# Nanobody variants against a PEP-utilising enzyme C-terminal domain-containing protein

Target sequence: MAASRWPDPVIVRTSDFKTNEYAKLLGGRPFEPVEANPMIGWRGASRYYSDGYREGFALECQALRRVREEMGLTNVIVMIPFCRTLLEADKVLEVMAAEGLRRGENGLKVYVMAEIPSNILLAQDFAERFDGFSIGSNDLTQLTLGVDRDSEALADVFDENDPAVTDLIRILLPRVQTLGRPVDLCGQRPSDDPAYAAFLVRAGIDSISVAPDSFAAVKQHVAVAEESRYGEDRMVPAGIRPAQAEQPSAA

Starting nanobody (VHH): QVQLVESGGGLVQAGGSLRLSCAASGFTGSKSISAWFRRAPGKEREFVAYIESDTGATEYTDSVKGRFTISRDHAKNTVSLQMNSLRPEDTAVYYCAKLDGPGRIWRLYWGQGTRVTVSA

This is the structural model for those sequences.
């Protein structure tokens, strides 16, 4: 009987904090620029090749490389968030390759988040650069409808079921799946709303997850249990070394 | 060890009926959605119908509404597609699919397919 079981792929999103979130995480550090609109600002892919963050991204790439090569977890897939343009995609992939994470080497697959309308409109071009897609439903809704997802004043306008949002999902799936690119959706809505999950089945989604696995959580589940209990647990990004994520006696 | 096995495909004349069945085994998720898709020769896979395990809610693609009925037999852990008033354009390989999974990740699993041919 031939061995036919492989470990399920694990998708790890690289860090995607906005300037106002990094300022809070870093205790209001003065190194973060002040932006009028952080939700559409310097975040995700645009940080990874910039002078202001490239060294931090390189450390994250080196950590992911060690997980894959030293720990043998080659089923880890790297996912790039908030990637606006094809040029931006190329720059990020180039930085990753310089750090030893070249797409295709040692079986490395790299996914992109479909969370900006450009990701859908240029889906086939993005599919040439990436091995799969993950729909970021909160950001896709925010950017499609022009509504800050944290706005209390416009909370009733923010609707992942809006036809504009669901139409973008229906457009994306066949355009990239025919090119052999799997599509998952990452978001809370399907777990809270069975009708939304049913819509995704109708559209042909490959899988659904509430949130992508963080690098710290993946490593800790394999090696050590997570112990940090400080009040900002949702602010810990993917790609942080597990030893730094486990704070003893956390005040 | 999840598995979906379709049956009931075959050759039928236009206007006839067929009943497809999908036996599911090995699934342990608390919520699920079962569906039928089809792929005609030279075309992309398209959605046909789904049924929610909890509510029994159903949805159909427009071209089959009123002709096809999806149903679930809870005791036999099967999902069926009753296809009436068949047309030549219904000719396709029909796939059973099930969205299921433990914890925070649900996957859409696929059967091997069963061929339906509708002759003029």
């Amino acid at each position: 009987m031939a061995a036919s079981r492989w470990p399920d792929p694990v998708i790890v999103r690289t860090s995607d904090f906005k300037t106002n979130e990094y300022a809070k995480l870093l205790g209001g550090r003065p190194f973060e620029p002040v932006e009028a609109n952080p939700m559409i600002g310097w975040r995700g892919a645009s940080r990874y090749y910039s002078d202001g963050y490239r060294e931090g991204f390189a450390l994250e790439c080196q950590a992911l490389r060690r997980v894959r090569e030293e720990m043998g977890l080659t089923n880890v897939i790297v996912m790039i968030p908030f990637c606006r343009t094809l040029l931006e995609a190329d720059k990020v992939l180039e930085v990753m390759a310089a750090e030893g994470l070249r797409r295709g080497e040692n079986g490395l697959k790299v996914y992109v988040m479909a969370e900006i309308p450009s990701n859908i409109l240029l889906a086939q071009d993005f599919a040439e650069r990436f091995d799969g897609f993950s729909i970021g439903s909160n950001d896709l809704t925010q950017l499609t409808l022009g509504v800050d997802r944290d706005s209390e004043a416009l909370a009733d306008v923010f609707d992942e079921n809006d036809p504009a949002v669901t139409d973008l999902i229906r457009i994306l799936l066949p355009r990239v799946q025919t090119l052999g690119r799997p599509v998952d959706l990452c978001g809370q809505r399907p777990s809270d709303d069975p009708a939304y999950a049913a819509f995704l089945v109708r559209a042909g989604i490959d899988s659904i997850s509430v949130a992508p696995d963080s690098f710290a959580a993946v490593k800790q589940h394999v090696a050590v249990a997570e112990e940090s209990r400080y009040g900002e647990d949702r602010m810990v990004p993917a790609g942080i070394r597990p030893a730094q994520a486990e704070q003893p006696s956390a005040a | 060890q999840v598995q979906l096995v379709e049956s009931g495909g075959g050759l039928v004349q236009a206007g006839g009926s067929l009943r497809l069945s999908c036996a599911a085994s090995g699934f342990t998720g608390s919520k699920s959605i079962s569906a039928w898709f089809r792929r005609a020769p030279g075309k992309e896979r398209e959605f046909v119908a789904y049924i929610e395990s909890d509510t029994g809610a159903t949805e159909y693609t427009d071209s089959v509404k009123g002709r096809f009925t999806i149903s679930r037999d809870h005791a036999k852990n099967t999902v069926s597609l009753q296809m009436n008033s068949l047309r030549p354009e219904d000719t396709a390989v029909y796939y059973c699919a099930k969205l299921d999974g433990p914890g925070r990740i649900w996957r859409l699993y696929w059967g091997q397919g069963t061929r339906v041919t509708v002759s003029a």

The site on this PEP-utilising enzyme C-terminal domain-containing protein comprised a helix, a loop and a strand. Binder I33, F37, F47, Y50 and L99 covered target helix residues A197, A198, V201 and R202, and binder E59 formed a salt bridge with R202. In CDR3, R104, W106 and L108 made backbone hydrogen bonds with target V210, I208 and D206, respectively.

All structures and binding effects here are model predictions, so experiments might show otherwise. Numbering is sequential along each chain, not by an antibody scheme. Each mutant was built from the incumbent, the best design up to that point.

## K31→L

K31, in CDR1, only grazed target S191. According to the prediction, the mutant bound better than the starting design, and it became the incumbent.

L31 lightly touched target P190 and A197. Elsewhere, binder R107 gained a salt bridge with target D8, while binder F37 lost target V201. Leucine may suit this largely nonpolar rim better than lysine, though its own contacts explained little.

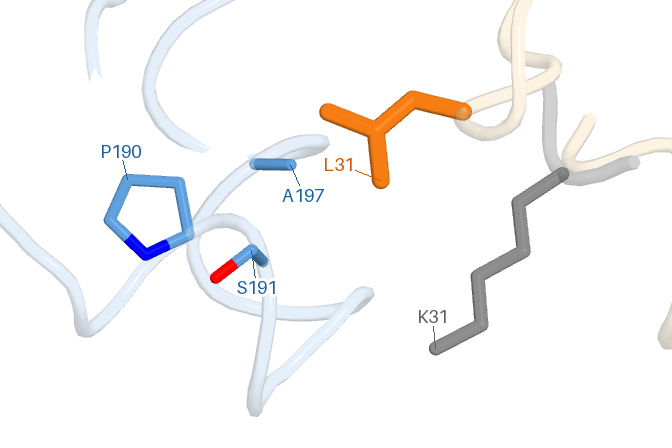
K31→L, with the old side chain gray, the new one orange, and target P190, S191 and A197 blue. Only one of the repeated predictions is pictured each time, with dashes for its possible hydrogen bonds; the text follows the consensus of the predictions, so the two can differ.

## W106→E

W106, in CDR3, lay against target S191, I208 and V210, besides bonding to the I208 backbone. With glutamate in place, predicted binding was far worse, and W106 stayed.

No reliable pose emerged. One possible cause is the cost of stripping water from a carboxylate beside nonpolar side chains.

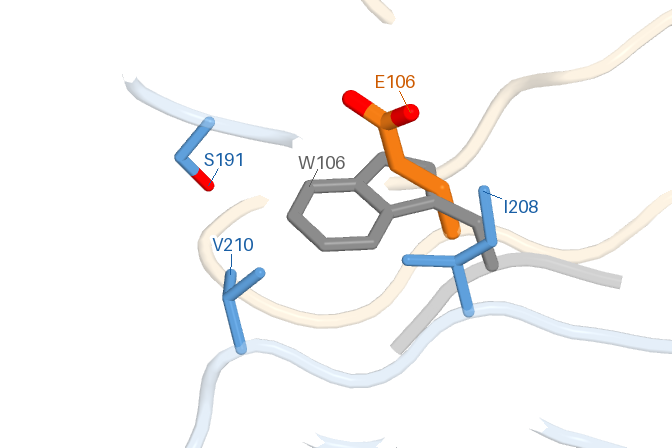
W106→E with target S191, I208 and V210.

## R104→Y

R104 rested on target V210 and paired with its backbone. Introducing tyrosine left modelled binding about steady, so the incumbent stood.

Y104 kept the backbone bond, which needs no particular side chain. The packing on V210 and the bridge from binder R107 to target D8 disappeared, suggesting that neither was essential.

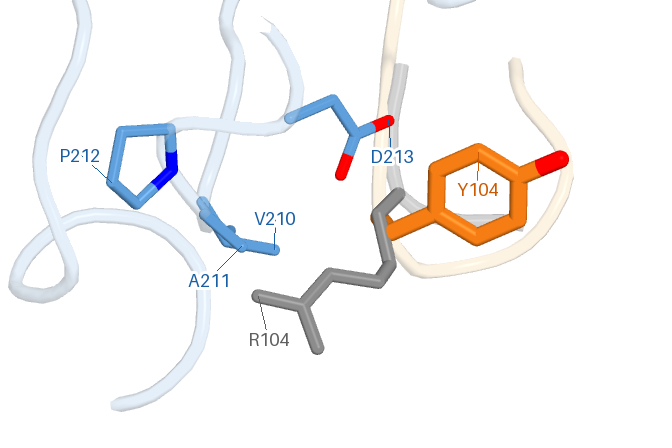
R104→Y with target V210, A211, P212 and D213.

## E52→F

E52, in CDR2, made only glancing contact with target P194, A195 and A198. After the change, the binder was predicted to hold on more tightly, and F52 was carried forward.

The ring settled against target P194 and A198. The pose shifted, separating binder F37 from target G204 and binder R107 from target D8. Proline and alanine offer a nonpolar surface that probably suits a phenyl ring better than a charge.

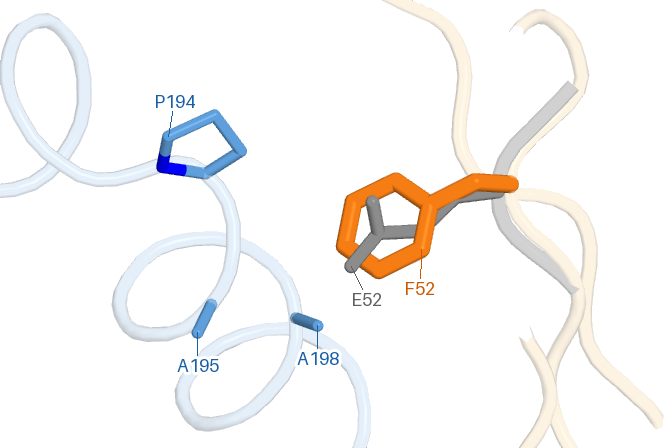
E52→F with target P194, A195 and A198, the old binder laid onto the new pose.

## L31→K, S53→D, P102→S and R104→N

Binder L31, S53 and P102 had no consistent target contact, while R104 hydrogen-bonded to the backbone of target V210, A211 and P212. Computed binding was far weaker, and all four changes were dropped.

The mutant could not be placed with confidence. Undoing the favorable K31→L change or loosening CDR3 by removing a proline might have contributed, but the effects could not be separated.

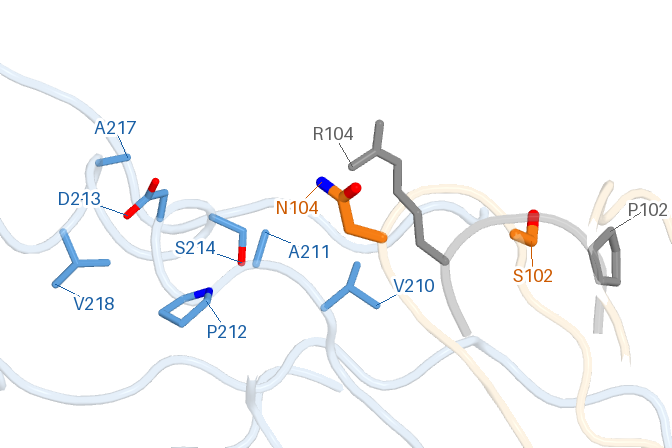
R104→N and P102→S with target V210 through S214, A217 and V218.

## R104→Y alongside F52

In this incumbent, R104 reached the backbone of target A211 and P212 as well as V210. The predicted hold with tyrosine was neither tighter nor looser, and R104 remained.

In a shifted pose, Y104 kept the V210 bond and leaned on target V210 and A211. That packing may have offset the lost hydrogen bonds.

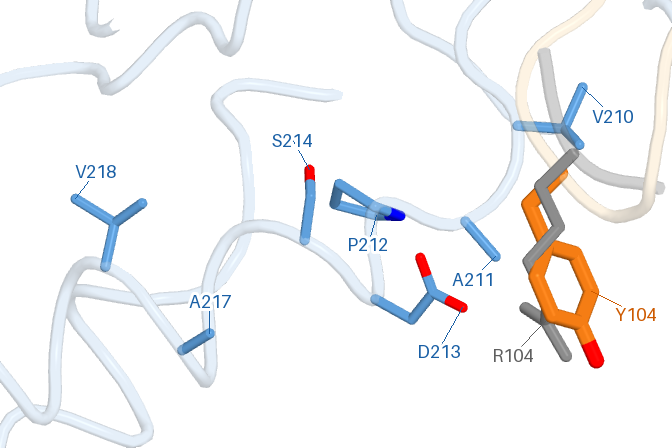
R104→Y with target V210 through S214, A217 and V218.

## W106→E alongside F52

W106 now contacted target P190, S191, I208 and V210. The prediction put this mutant far below the incumbent, and it was set aside.

The pose moved, and E106 retained only the backbone bond to target I208. Either lost packing or added negative charge could have been responsible, and this mutant did not distinguish them.

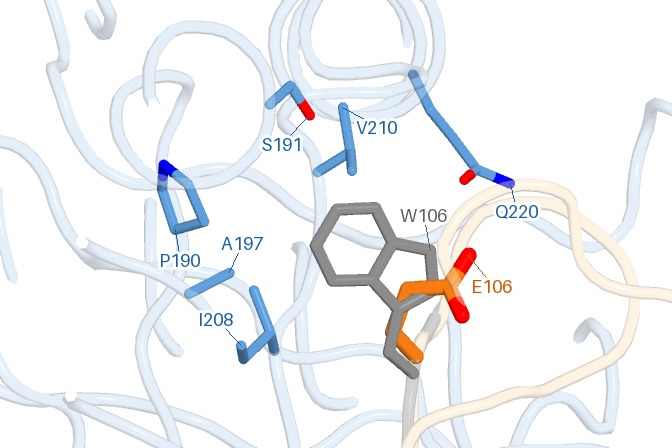
W106→E with target P190, S191, A197, I208, V210 and Q220.

## S53→D, G103→H, R104→Y and W106→Q

Binder S53 and G103 lacked steady contacts. R104 bonded to the backbone of target V210 through P212, and W106 lay against target P190, S191, I208 and V210. With all four changes in place, the binder was expected to bind better, and it became the incumbent.

In the new pose, D53 remained free, H103 brushed target V210, and Y104 and Q106 kept the backbone pairing. Binder I105 gained packing on target S209. No single change could be credited, but tryptophan was dispensable in this setting, pointing toward charge as glutamate's problem.

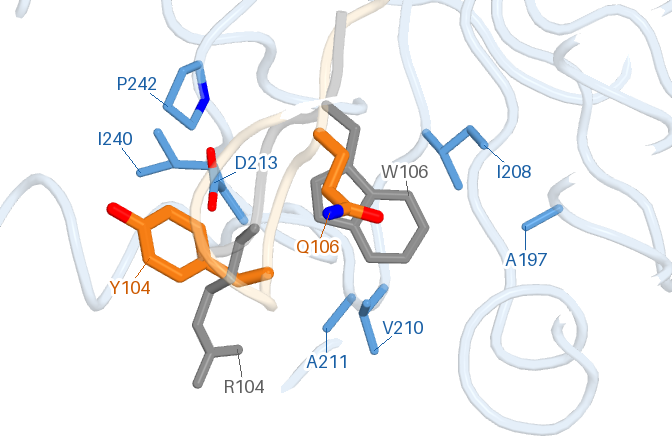
R104→Y and W106→Q with target residues including A197, I208, V210 and A211.

## Y104→R

Y104 engaged target V210 through its backbone alone. Restoring arginine gave much the same modelled binding, so Y104 stayed.

The bond survived a shift in pose. Tyrosine was therefore unlikely to have driven the preceding gain.

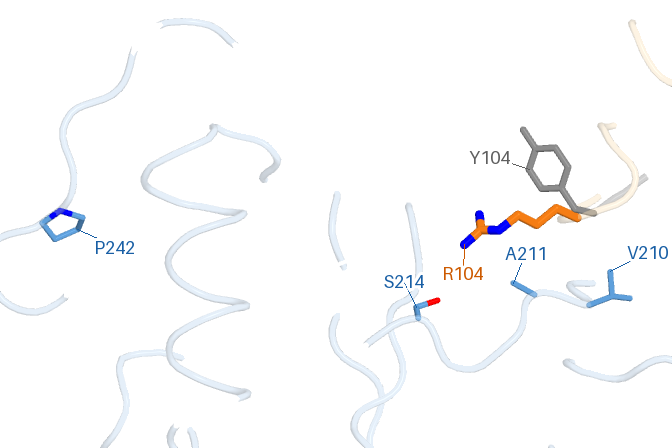
Y104→R with target V210, A211, S214 and P242.

## G29→S, Y104→W, I105→S and R107→G

G29, in CDR1, had no lasting contact. Y104 paired with target V210, I105 rested on target S209, and R107 skimmed target D8, D206 and S207. After these changes, the predicted hold was far looser, and none was kept.

There was no dependable pose to inspect. Removing the isoleucine packing and placing a flexible glycine in the paired stretch of CDR3 could both be costly, though neither was isolated.

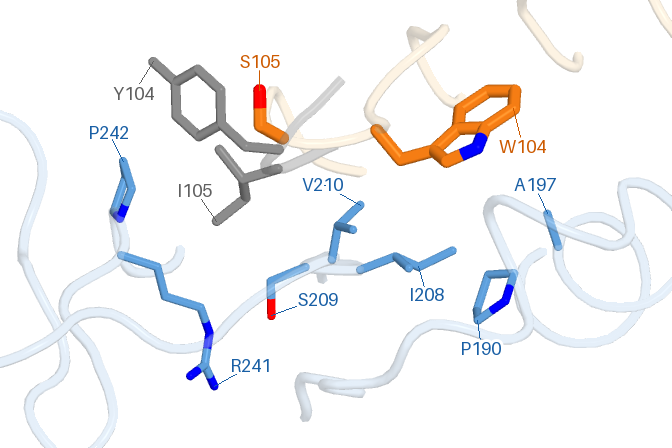
Y104→W and I105→S laid onto the earlier design's pose, with target residues including I208, S209 and V210.

## A57→T, H103→G, Y104→S and Q106→A

A57, in CDR2, made no steady contact. H103 grazed target V210, while Y104 and Q106 paired with target V210 and I208. Binding was computed to be weaker, leaving the incumbent in place.

Both backbone bonds persisted, T57 stayed free and G103 still grazed V210, but binder I105 lost target S209. The smaller residues may together have supported CDR3 less well.

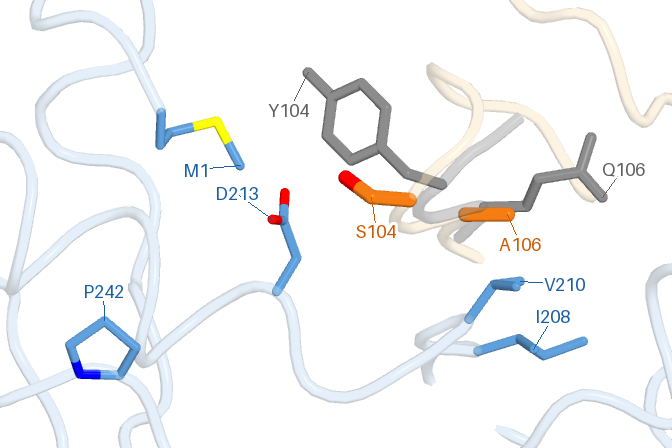
Y104→S and Q106→A with target residues including I208, V210 and D213.

## L31→K, H103→G, Y104→R and L108→N

L31 had no steady contact, H103 brushed target V210, and Y104 paired with it. L108 nestled against target V201, G204 and I205 and bonded to the D206 backbone. The modelled effect was a far looser hold, and the mutant was discarded.

The pose shifted and binder I105 left target S209. K31 and G103 had no stable contacts, while R104 added packing on target V210. N108 kept its backbone bond but traded leucine's packing for contact with target D206 and a hydrogen bond to the I205 backbone. Losing that hydrophobic anchor was a plausible cause, although the changes at 31 and 103 could share the blame.

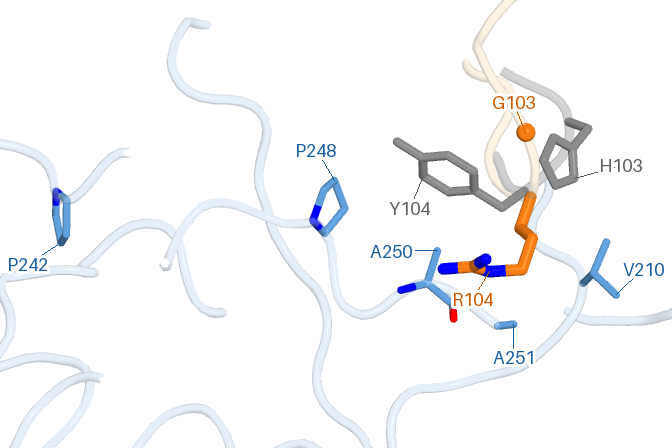
Y104→R and H103→G with target V210, P242, P248, A250 and A251.

## F52→Y

F52 sat on target P194 and A198. The tyrosine mutant was predicted to bind worse, and F52 was retained.

Y52 preserved that packing and added hydrogen bonds to the backbone of target P194 and A195, so the contacts alone did not explain the loss. Desolvating the hydroxyl, or the accompanying shift in pose, may have cost more than the bonds returned.

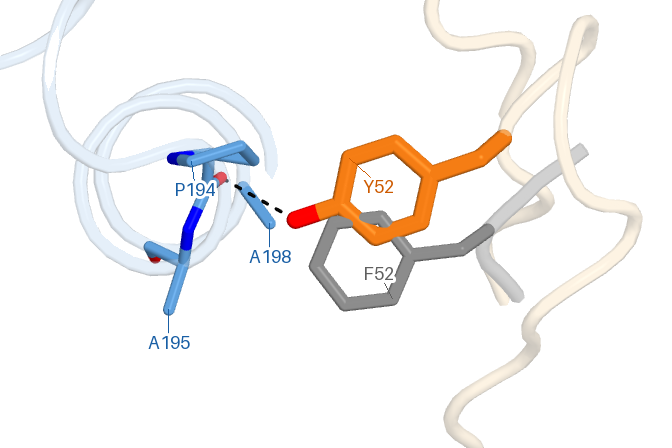
F52→Y with target P194, A195 and A198.

## R107→F

R107 lay at the edge of contact with target D8, D206 and S207. With phenylalanine there, expected binding was worse, so arginine stayed.

F107 packed against target P9 and S207 in an altered pose. A positive charge near two aspartates may be worth more than that packing, even without a steady salt bridge.

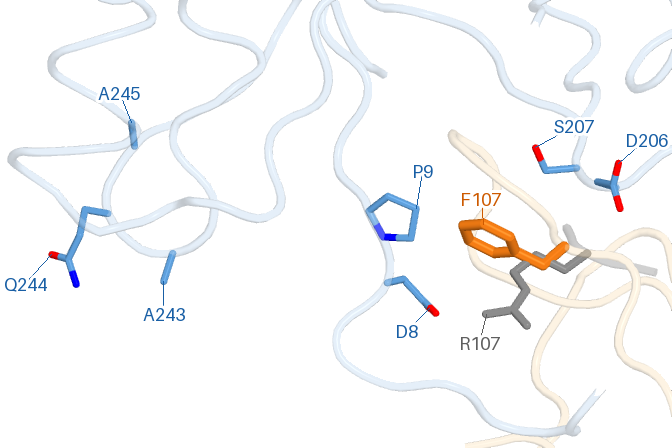
R107→F with target residues including D8, P9, D206 and S207.

## Y104→T

Y104 supplied a backbone bond to target V210. Introducing threonine left predicted binding essentially level, and the incumbent was kept.

T104 made the same bond, consistent with a position that works mainly through its backbone.

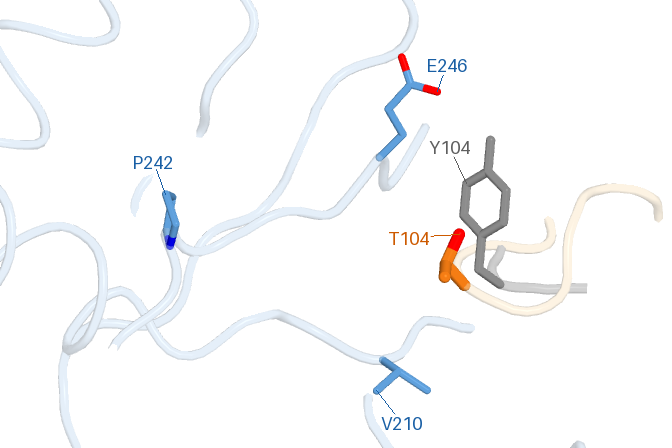
Y104→T with target V210, P242 and E246.

## Q106→E

Q106 paired with the backbone of target I208. After the change, the modelled binder held on far more loosely, and Q106 remained.

E106 kept that bond. Binder H103 gained contact with target S191, and binder Y104 with target Q188 and S191, while binder I105 lost target S209. Because glutamine and glutamate are nearly the same shape, negative charge was the likeliest cause, in agreement with both W106→E mutants.

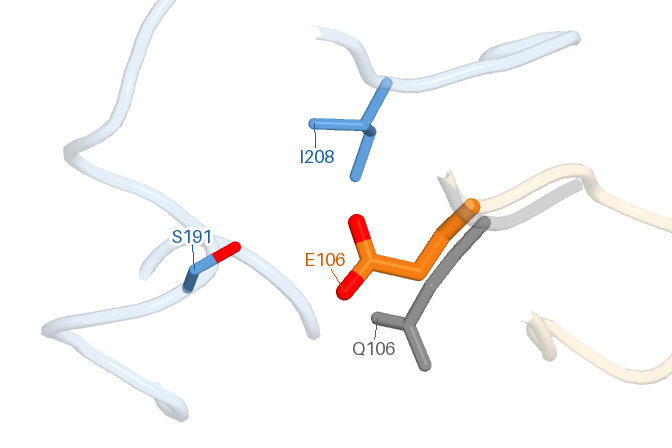
Q106→E with target S191 and I208.

## K31→L, E52→F, S53→D, G103→H, R104→Y and W106→Q together

The best design carried these six changes. Its interface was confidently modelled, and its predicted binding was far better than the starting nanobody's.

Final sequence: QVQLVESGGGLVQAGGSLRLSCAASGFTGSLSISAWFRRAPGKEREFVAYIFDDTGATEYTDSVKGRFTISRDHAKNTVSLQMNSLRPEDTAVYYCAKLDGPHYIQRLYWGQGTRVTVSA

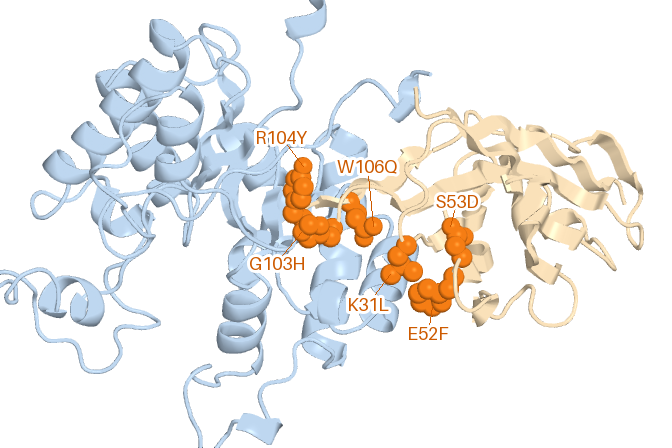
The final complex, with the target pale blue, the binder pale orange and side chains that differ from the start as orange spheres.

## What this target wants from a binder

The predictions favored nonpolar cover for the target helix from P194 to R202, supplied by binder I33, F37, F47, Y50, F52 and L99, with binder E59 bridging to target R202. Of these positions, only 52 was varied, and phenylalanine outranked both glutamate and tyrosine. At binder position 31, leucine was preferred to lysine.

They also favored CDR3 backbone pairing from binder 104, 106 and 108 to target V210, I208 and D206. Position 104 accepted arginine, tyrosine or threonine, 106 suited a neutral residue such as glutamine or tryptophan, and 107 preferred arginine to phenylalanine. Hydrophobic I105 and L108 looked worth preserving, and shrinking several CDR3 side chains at once fared poorly, though that evidence came from combined changes. The clearest thing to avoid was glutamate at binder position 106, which sharply weakened predicted binding in every background tried.